The target is the transcriptional regulator MraZ from Eubacteriales: MLGGEYRHTLDPKNRIFTPAKLRDELGSTFCVAKSLRDKCLKVFSLAGWEAYLAPLREQNRKLQDQVFRILNSTSAQVTPDAQGRILLTQELVDYAEIEKNAVVVGCGDYAEIWSEENYEKMKSETDMADILRQLEELGL

The starting binder is a nanobody of 113 residues: DVQLQASGGGSVQAGGSLRLSCVASQNPDSFHNAGWYRQVPGSQRERVALINDRRKKYAGSVEGRFTISRDNAKNSIYLQMNNLKPEDSAVYYCRASGFLSYWGQGTQVTVSS

Co-folded model of the target and the binder:
């Protein structure tokens, strides 16, 4: 279960520290992918990546081939170095608009990597009143 | 299917100006994160300018002389190049970096002394 909020920097070689607590859950090699909905990166353990793709394997072959090609071309497998840093491709960095300051946040089944600016904007635009209303409807 | 068409290259004397254009065939989301790159034979392609939703960024060698801009209504980005120098001679490529990334074909810029 991935959790916590961590603030780190992207160095000039596009490396970012991954917190040890997250690495314990992610494993020695894990997947970094472009998020479909937000200008951020999603981080999956290899098992989590397979689980994320599982619904696609129930679709027809044509859709599977198309979506697998897109998802694999927009992700990368990474292995942290001895200092716990992962190397992000320039493509991933540009997509997430990360320049220097980044936020790594655990989201349960995956983690996310945000630019600090985009993370704070997402938080400022969150309608907490609506979220709380929906939680009350679910009995929470 | 997104195609990028770059144009506006040509020959100019040092000190002159050129304006490059890059038009996407569809969907302005293609220019969510966009830029101009240049390459001389035998060298790696270098990023010259970048535009995203928050800011513009430039290579140090062109800062103050080049301006990137975007017109979402026309699915286009531009590079205004002023005070051109012979070392600015290169093939210039536009790039659109949405969820998928695309390159234009390139347009030659030649700056003579």
């Amino acid at each position: 279960m991935l959790g916590g909020e961590y603030r780190h920097t992207l160095d000039p070689k596009n490396r970012i520290f991954t917190p040890a607590k997250l690495r314990d859950e992610l494993g020695s090699t894990f997947c970094v992918a472009k998020s479909l909905r937000d200008k951020c990166l999603k981080v999956f353990s290899l098992a989590g990546w397979e689980a994320y793709l599982a619904p696609l394997r129930e679709q027809n072959r044509k859709l599977q081939d198309q979506v697998f090609r897109i998802l694999n071309s927009t992700s990368a497998q990474v292995t942290p170095d001895a200092q716990g840093r992962i190397l992000l491709t320039q493509e991933l960095v540009d997509y997430a608009e990360i320049e220097k300051n980044a936020v790594v946040v655990g989201c349960g089944d995956y983690a996310e990597i945000w630019s600090e600016e985009n993370y704070e904007k997402m938080k400022s635009e969150t309608d907490m009143a609506d979220i709380l209303r929906q939680l009350e409807e679910l009995g929470l | 299917d997104v195609q990028l068409q770059a144009s506006g290259g040509g020959s100019v004397q040092a000190g002159g100006s050129l304006r490059l254009s890059c038009v996407a065939s569809q969907n302005p989301d293609s220019f969510h994160n966009a830029g101009w790159y240049r390459q001389v034979p035998g060298s790696q392609r270098e990023r010259v300018a970048l535009i995203n939703d928050r800011r513009k960024k430039y290579a140090g060698s062109v800062e103050g002389r080049f301006t990137i801009s975007r017109d979402n209504a026309k699915n286009s980005i531009y590079l205004q190049m002023n005070n051109l120098k012979p070392e600015d001679s290169a093939v210039y490529y536009c790039r659109a970096s949405g969820f998928l990334s695309y390159w234009g074909q390139g347009t030659q810029v030649t700056v003579s002394s």

The site on MraZ includes an acidic stretch (E91, D94, E97, E99 and E117), two lysines (K34 and K39) and a largely nonpolar patch (L36, I70, T74 and Y95). Numbering runs sequentially along each chain, with no antibody scheme. Every structure and binding outcome here is computed by a model, not measured. Each trial swaps residues in the template, the best binder so far, and is compared with it.

Trial 1: What follows from R to N at position 54 and S to H at position 101? In CDR2, R54 forms salt bridges with the target's E97 and E117, while S101 in CDR3 hydrogen bonds to its E91.

Prediction: The pair is inferior by the score, and the model cannot place it reliably. Removing a positive charge from acidic surroundings is a plausible cost, though either swap could be responsible.

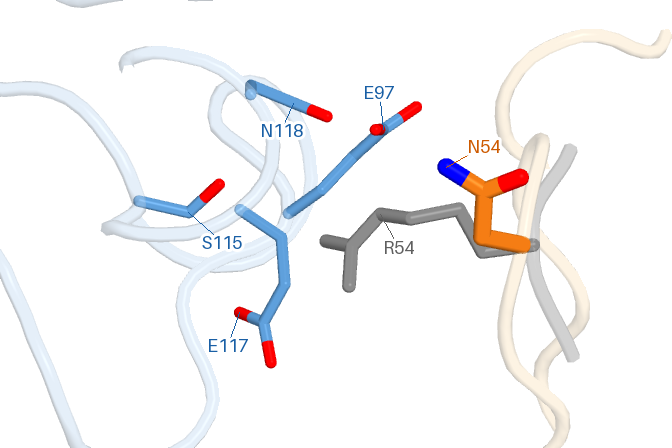
R to N at position 54 near the target's E97, S115, E117 and N118, with the old side chain gray, the new one orange and target residues blue. Only one of the repeated predictions is pictured each time, with dashes for its possible hydrogen bonds; the text counts only contacts that most of the models share.

Trial 2: How about D to L at position 53 with G to R at position 98? D53 pairs with the target's K39 but lies near the like-charged E97, and G98 grazes its K34 and Y95.

Prediction: Binding is less likely, by the model, and the pose is uncertain. Leucine may suit these polar neighbors poorly, or arginine may crowd the CDR3 loop.

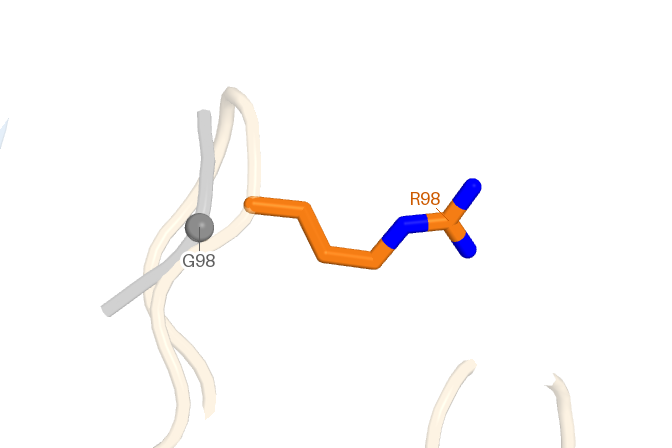
G to R at position 98, with no target residue near enough to draw.

Trial 3: What does L to Y at position 100 do? L100 only brushes the target's I70, S73 and T74.

Prediction: Tyrosine is inferior by the score, with no dependable pose. The leucine's faint contacts do not explain why.

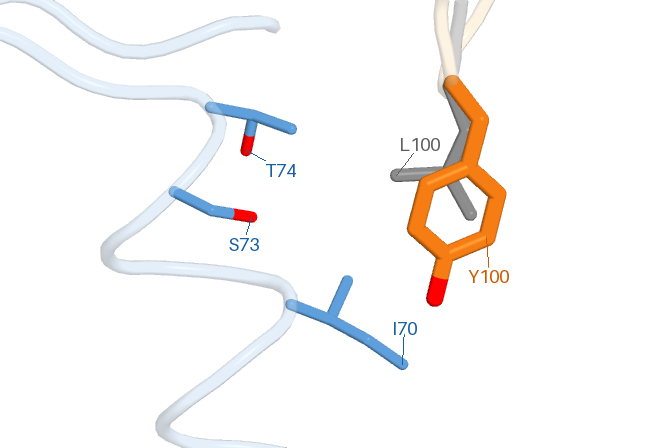
L to Y at position 100, beside the target's I70, S73 and T74.

Trial 4: What if R to N at position 54 comes with F to T at position 99? R54 holds the target's E97 and E117. F99 rests against its K34, L36, I70, T74 and Y95, with a backbone hydrogen bond to K34.

Prediction: This design is less likely to bind, by the model, and its placement is unresolved. Threonine probably cannot cover the patch as a ring does, but R54 is lost too.

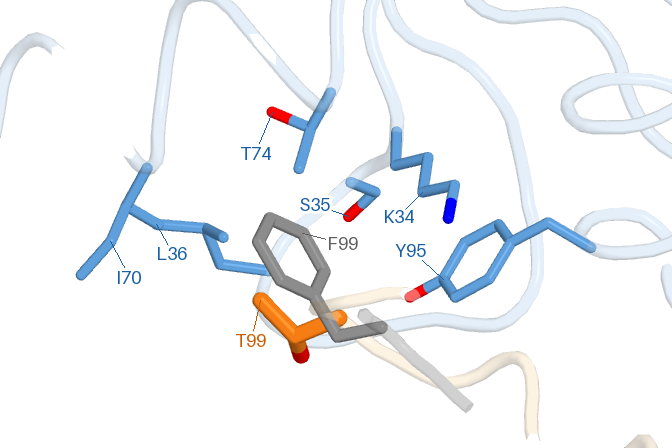
F to T at position 99, among the target's K34, L36, I70, T74 and Y95.

Trial 5: How do D to I at position 53 and S to A at position 101 fare? D53 has a salt bridge to the target's K39, and S101 a hydrogen bond to its E91.

Prediction: By the score they are inferior, and no trustworthy pose emerges. Neither new side chain can make a polar bond, which may be the cost.

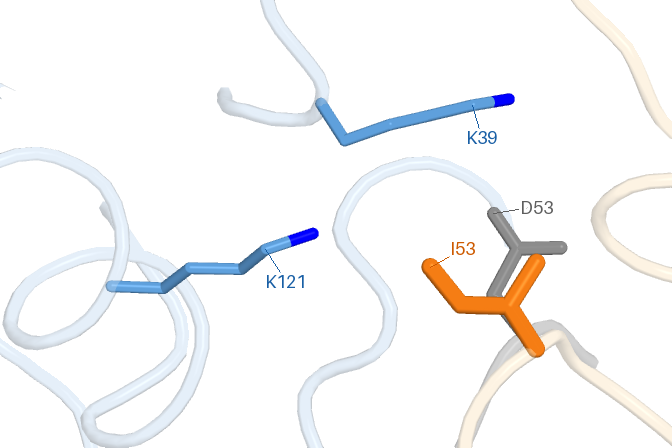
D to I at position 53, near the target's K39 and K121.

Trial 6: What about S to E at position 101 alone? The serine hydrogen bonds to the target's E91.

Prediction: The model finds binding less likely and settles on no clear pose. Glutamate would put one negative charge beside another, so repulsion is a reasonable guess.

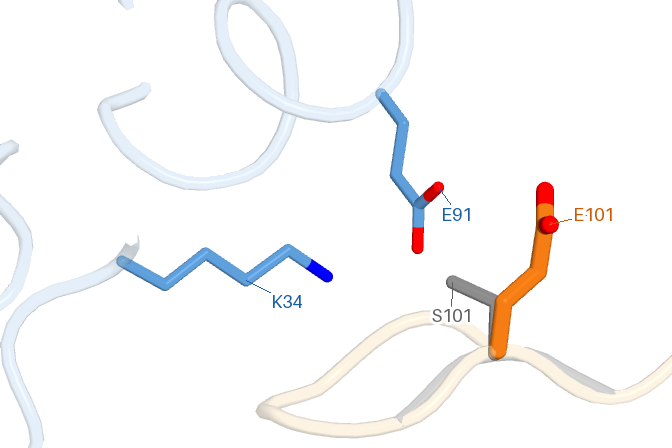
S to E at position 101, near the target's K34 and E91.

Trial 7: What comes of D to F at position 53 and G to Y at position 98? D53 pairs with the target's K39, while G98 lightly meets its K34 and Y95.

Prediction: The result is inferior by the score, again without a reliable pose, so the starting binder remains the template. Either ring may be too bulky for its place.

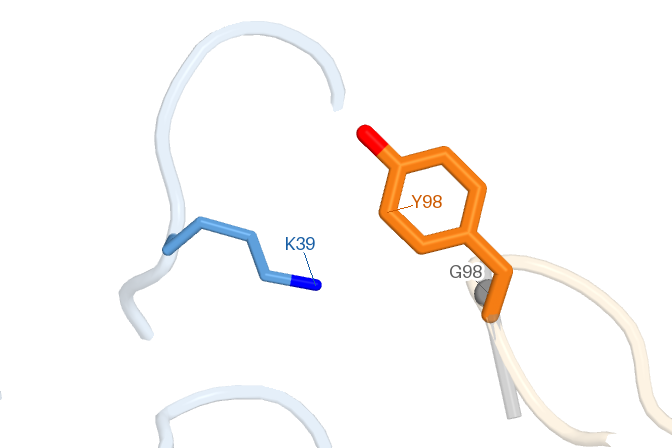
G to Y at position 98, near the target's K39.

Trial 8: How does CDR1 take H to D at position 32 and N to Q at position 33? H32 leans on the target's K39, and N33 hydrogen bonds to the backbone of its D94.

Prediction: The pair is superior by the score and becomes the template. D32 stays against K39 and adds a salt bridge, Q33 keeps the backbone bond, and the binder's framework Y37 gains a hydrogen bond to D94. The new charge pair is a likely contributor, though neither swap is tested alone.

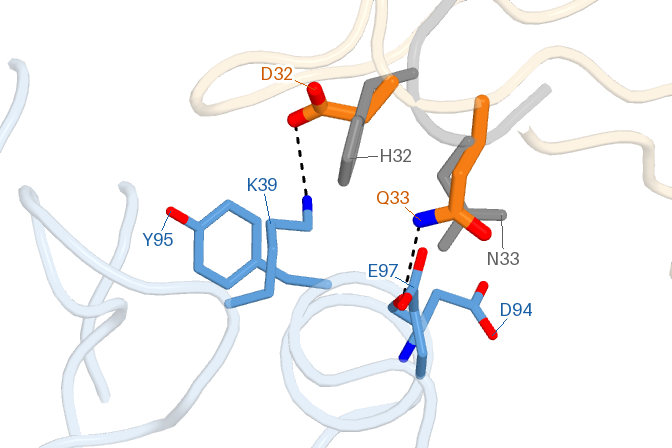
H to D at position 32 and N to Q at position 33, with the target's K39, D94, Y95 and E97.

Trial 9: What happens with N to I at position 52 and R to G at position 55? N52 now hardly reaches the target's E97, while R55 forms salt bridges with its E99 and E117.

Prediction: Binding is more likely, by the model, and both swaps carry forward. I52 settles against E97, while G55 has no lasting contact. The binder's Q33 gains hydrogen bonds to E97 and the Y95 backbone, and its R54 bonds to the E97 backbone. A better-seated loop may outweigh the lost salt bridges.

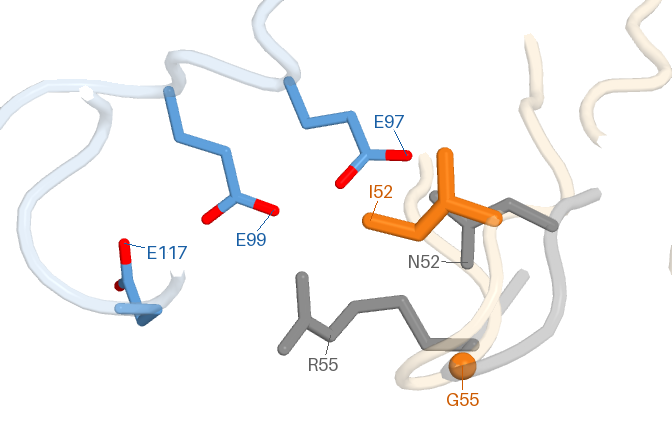
N to I at position 52 and R to G at position 55, with the target's E97, E99 and E117.

Trial 10: And D to S at position 53? In this template, D53 just skims the target's E97.

Prediction: Serine is superior by the score and joins the template. It hydrogen bonds to the target's E97 and N118, and the binder's R54 gains a salt bridge to E99 as its K57 loses one. A small, neutral, polar residue seems to suit this acidic spot. That fits the earlier losses with L, I and F, although those came with second swaps on a different template.

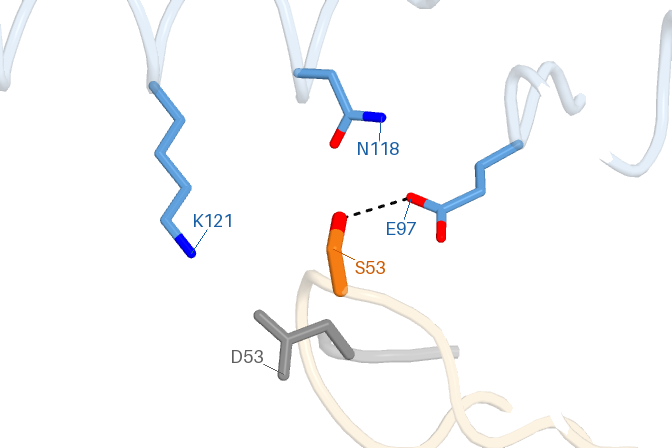
D to S at position 53, with the target's E97, N118 and K121.

Trial 11: Where do I to S at position 52 and R to L at position 54 lead? I52 lies against the target's E97. R54 pairs with its E99, hydrogen bonds to S115 and N118, and rests on E117.

Prediction: The design is far less likely to bind, by the model. S52 scarcely meets E97, and L54 only rests against it. The binder's Q33 and S53 also lose hydrogen bonds. Leucine cannot replace arginine's polar network, which probably accounts for part of the drop.

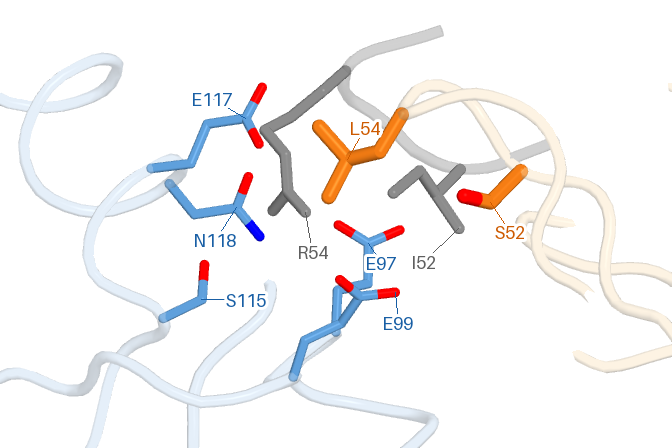
I to S at position 52 and R to L at position 54, with the target's E97, E99, S115, E117 and N118.

Trial 12: What is the effect of K to I at position 56 and K to A at position 57? K56 has no regular target contact, and K57 only grazes the target's E99.

Prediction: Superior by the score, this pair becomes the new template. I56 stays clear of the target, while A57 nestles against E99. The binder's L50 now meets D94 and its R54 gains a salt bridge to E117, although Q33 and G98 lose hydrogen bonds. Trimming loosely engaged lysines may let CDR2 sit closer.

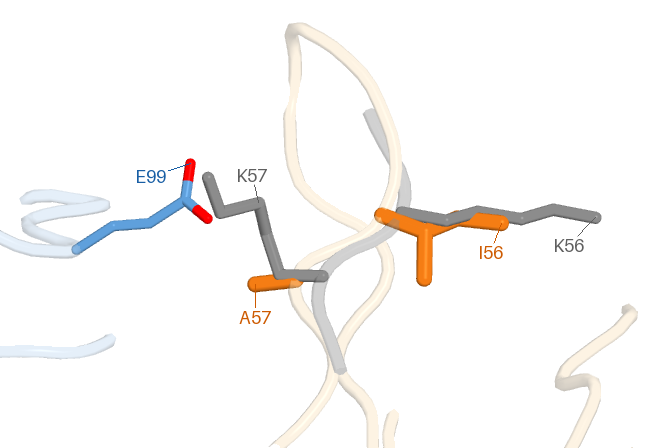
K to I at position 56 and K to A at position 57 near the target's E99, with the old binder overlaid on the new pose.

Trial 13: How do I to Y at position 52 and S to N at position 101 compare? I52 contacts the target's E97, and S101 hydrogen bonds to its E91.

Prediction: They are far inferior by the score. Both new residues keep those partners, but the binder loses the R54 and A57 contacts with E99 and the R95 salt bridge to E91. The larger side chains may push their neighbors out of place.

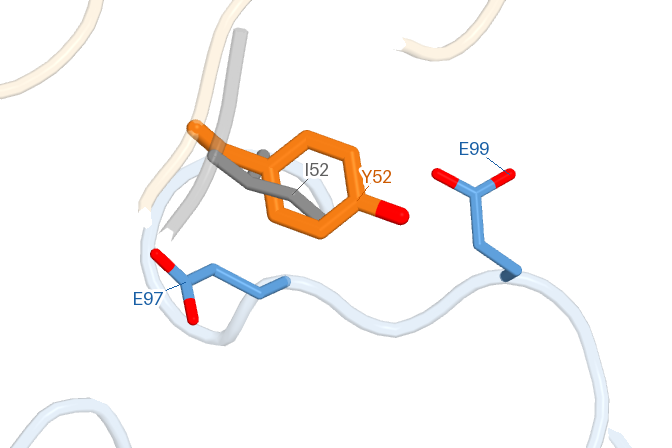
I to Y at position 52, with the target's E97 and E99.

Trial 14: What does I to T at position 52 do by itself? The isoleucine sits against the target's E97.

Prediction: By the model, binding becomes far less likely. T52 still touches E97, and the binder's R47 picks up E99, but its R54 loses bonds to E99, S115 and E117. Isoleucine's shape may therefore help position R54, which would also fit the results with S and Y.

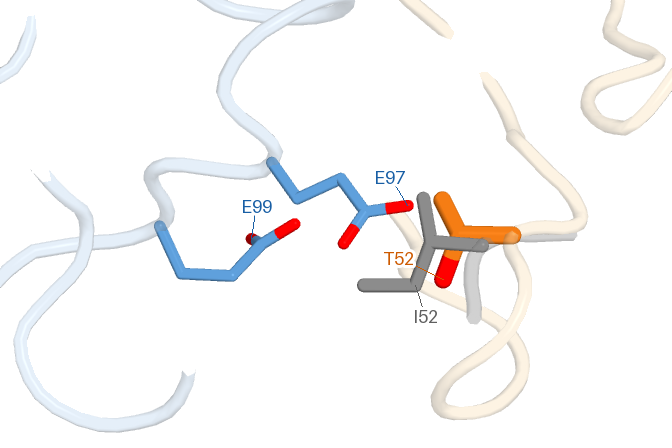
I to T at position 52, with the target's E97 and E99.

Trial 15: What about Q to Y at position 33 with L to Y at position 50? Q33 hydrogen bonds to the backbone of the target's D94, and L50 rests against that same residue.

Prediction: The pair is far inferior by the score. Y33 touches D94 without the backbone bond, and Y50 hydrogen bonds to the target's E99, which the binder's A57 no longer reaches. The rings may disturb a close fit, despite a new salt bridge from the binder's R95 to D94.

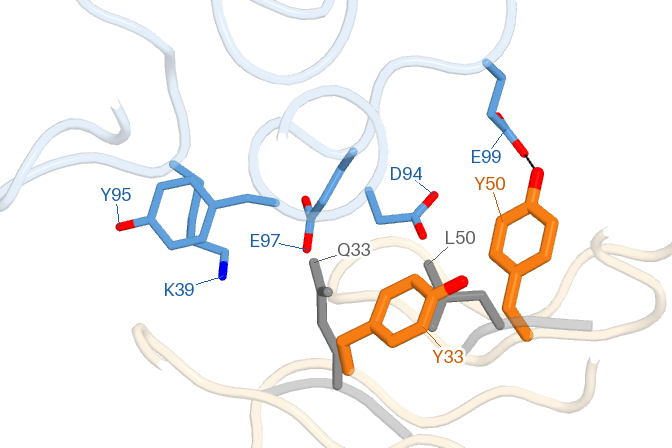
Q to Y at position 33 and L to Y at position 50, with the target's K39, D94, Y95, E97 and E99.

The best design comes from trial 12 and carries D32, Q33, I52, S53, G55, I56 and A57. It is far superior to the start by the score, and its predicted interface is confident: DVQLQASGGGSVQAGGSLRLSCVASQNPDSFDQAGWYRQVPGSQRERVALIISRGIAYAGSVEGRFTISRDNAKNSIYLQMNNLKPEDSAVYYCRASGFLSYWGQGTQVTVSS

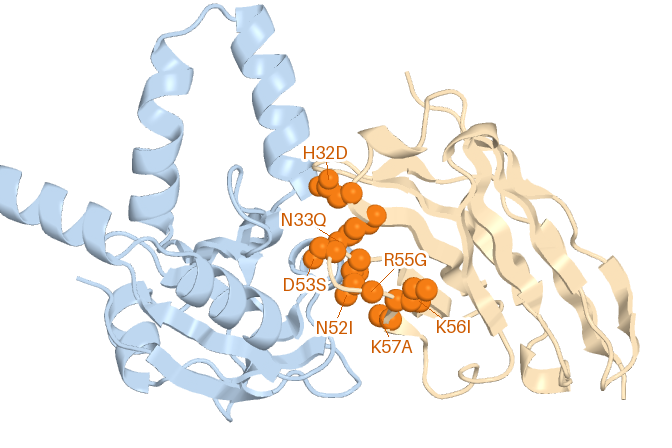
The final complex, with the target pale blue, the binder pale orange and the changed side chains as orange spheres.

The predictions favor a binder that meets MraZ's acidic stretch with a few well-placed arginines: R54 for the target's E97, E99 and E117, R47 for its D94, and R95 for its E91. Around R54, they favor isoleucine at 52, a small polar residue at 53 and alanine at 57. Extra positive charge at 55 to 57 appears dispensable.

Elsewhere, the favored binder offers an acid at 32 to the target's K39, hydrogen bonds from Q33 and Y37 to its D94, and one from S101 to its E91. F99 covers the nonpolar patch. The predictions argue against threonine at 52, tyrosine at 100 and glutamate at 101. Less certainly, since these swaps come in pairs, they also discourage replacing R54 or F99, putting a greasy residue at 53, or adding bulk at 33, 50 or 98.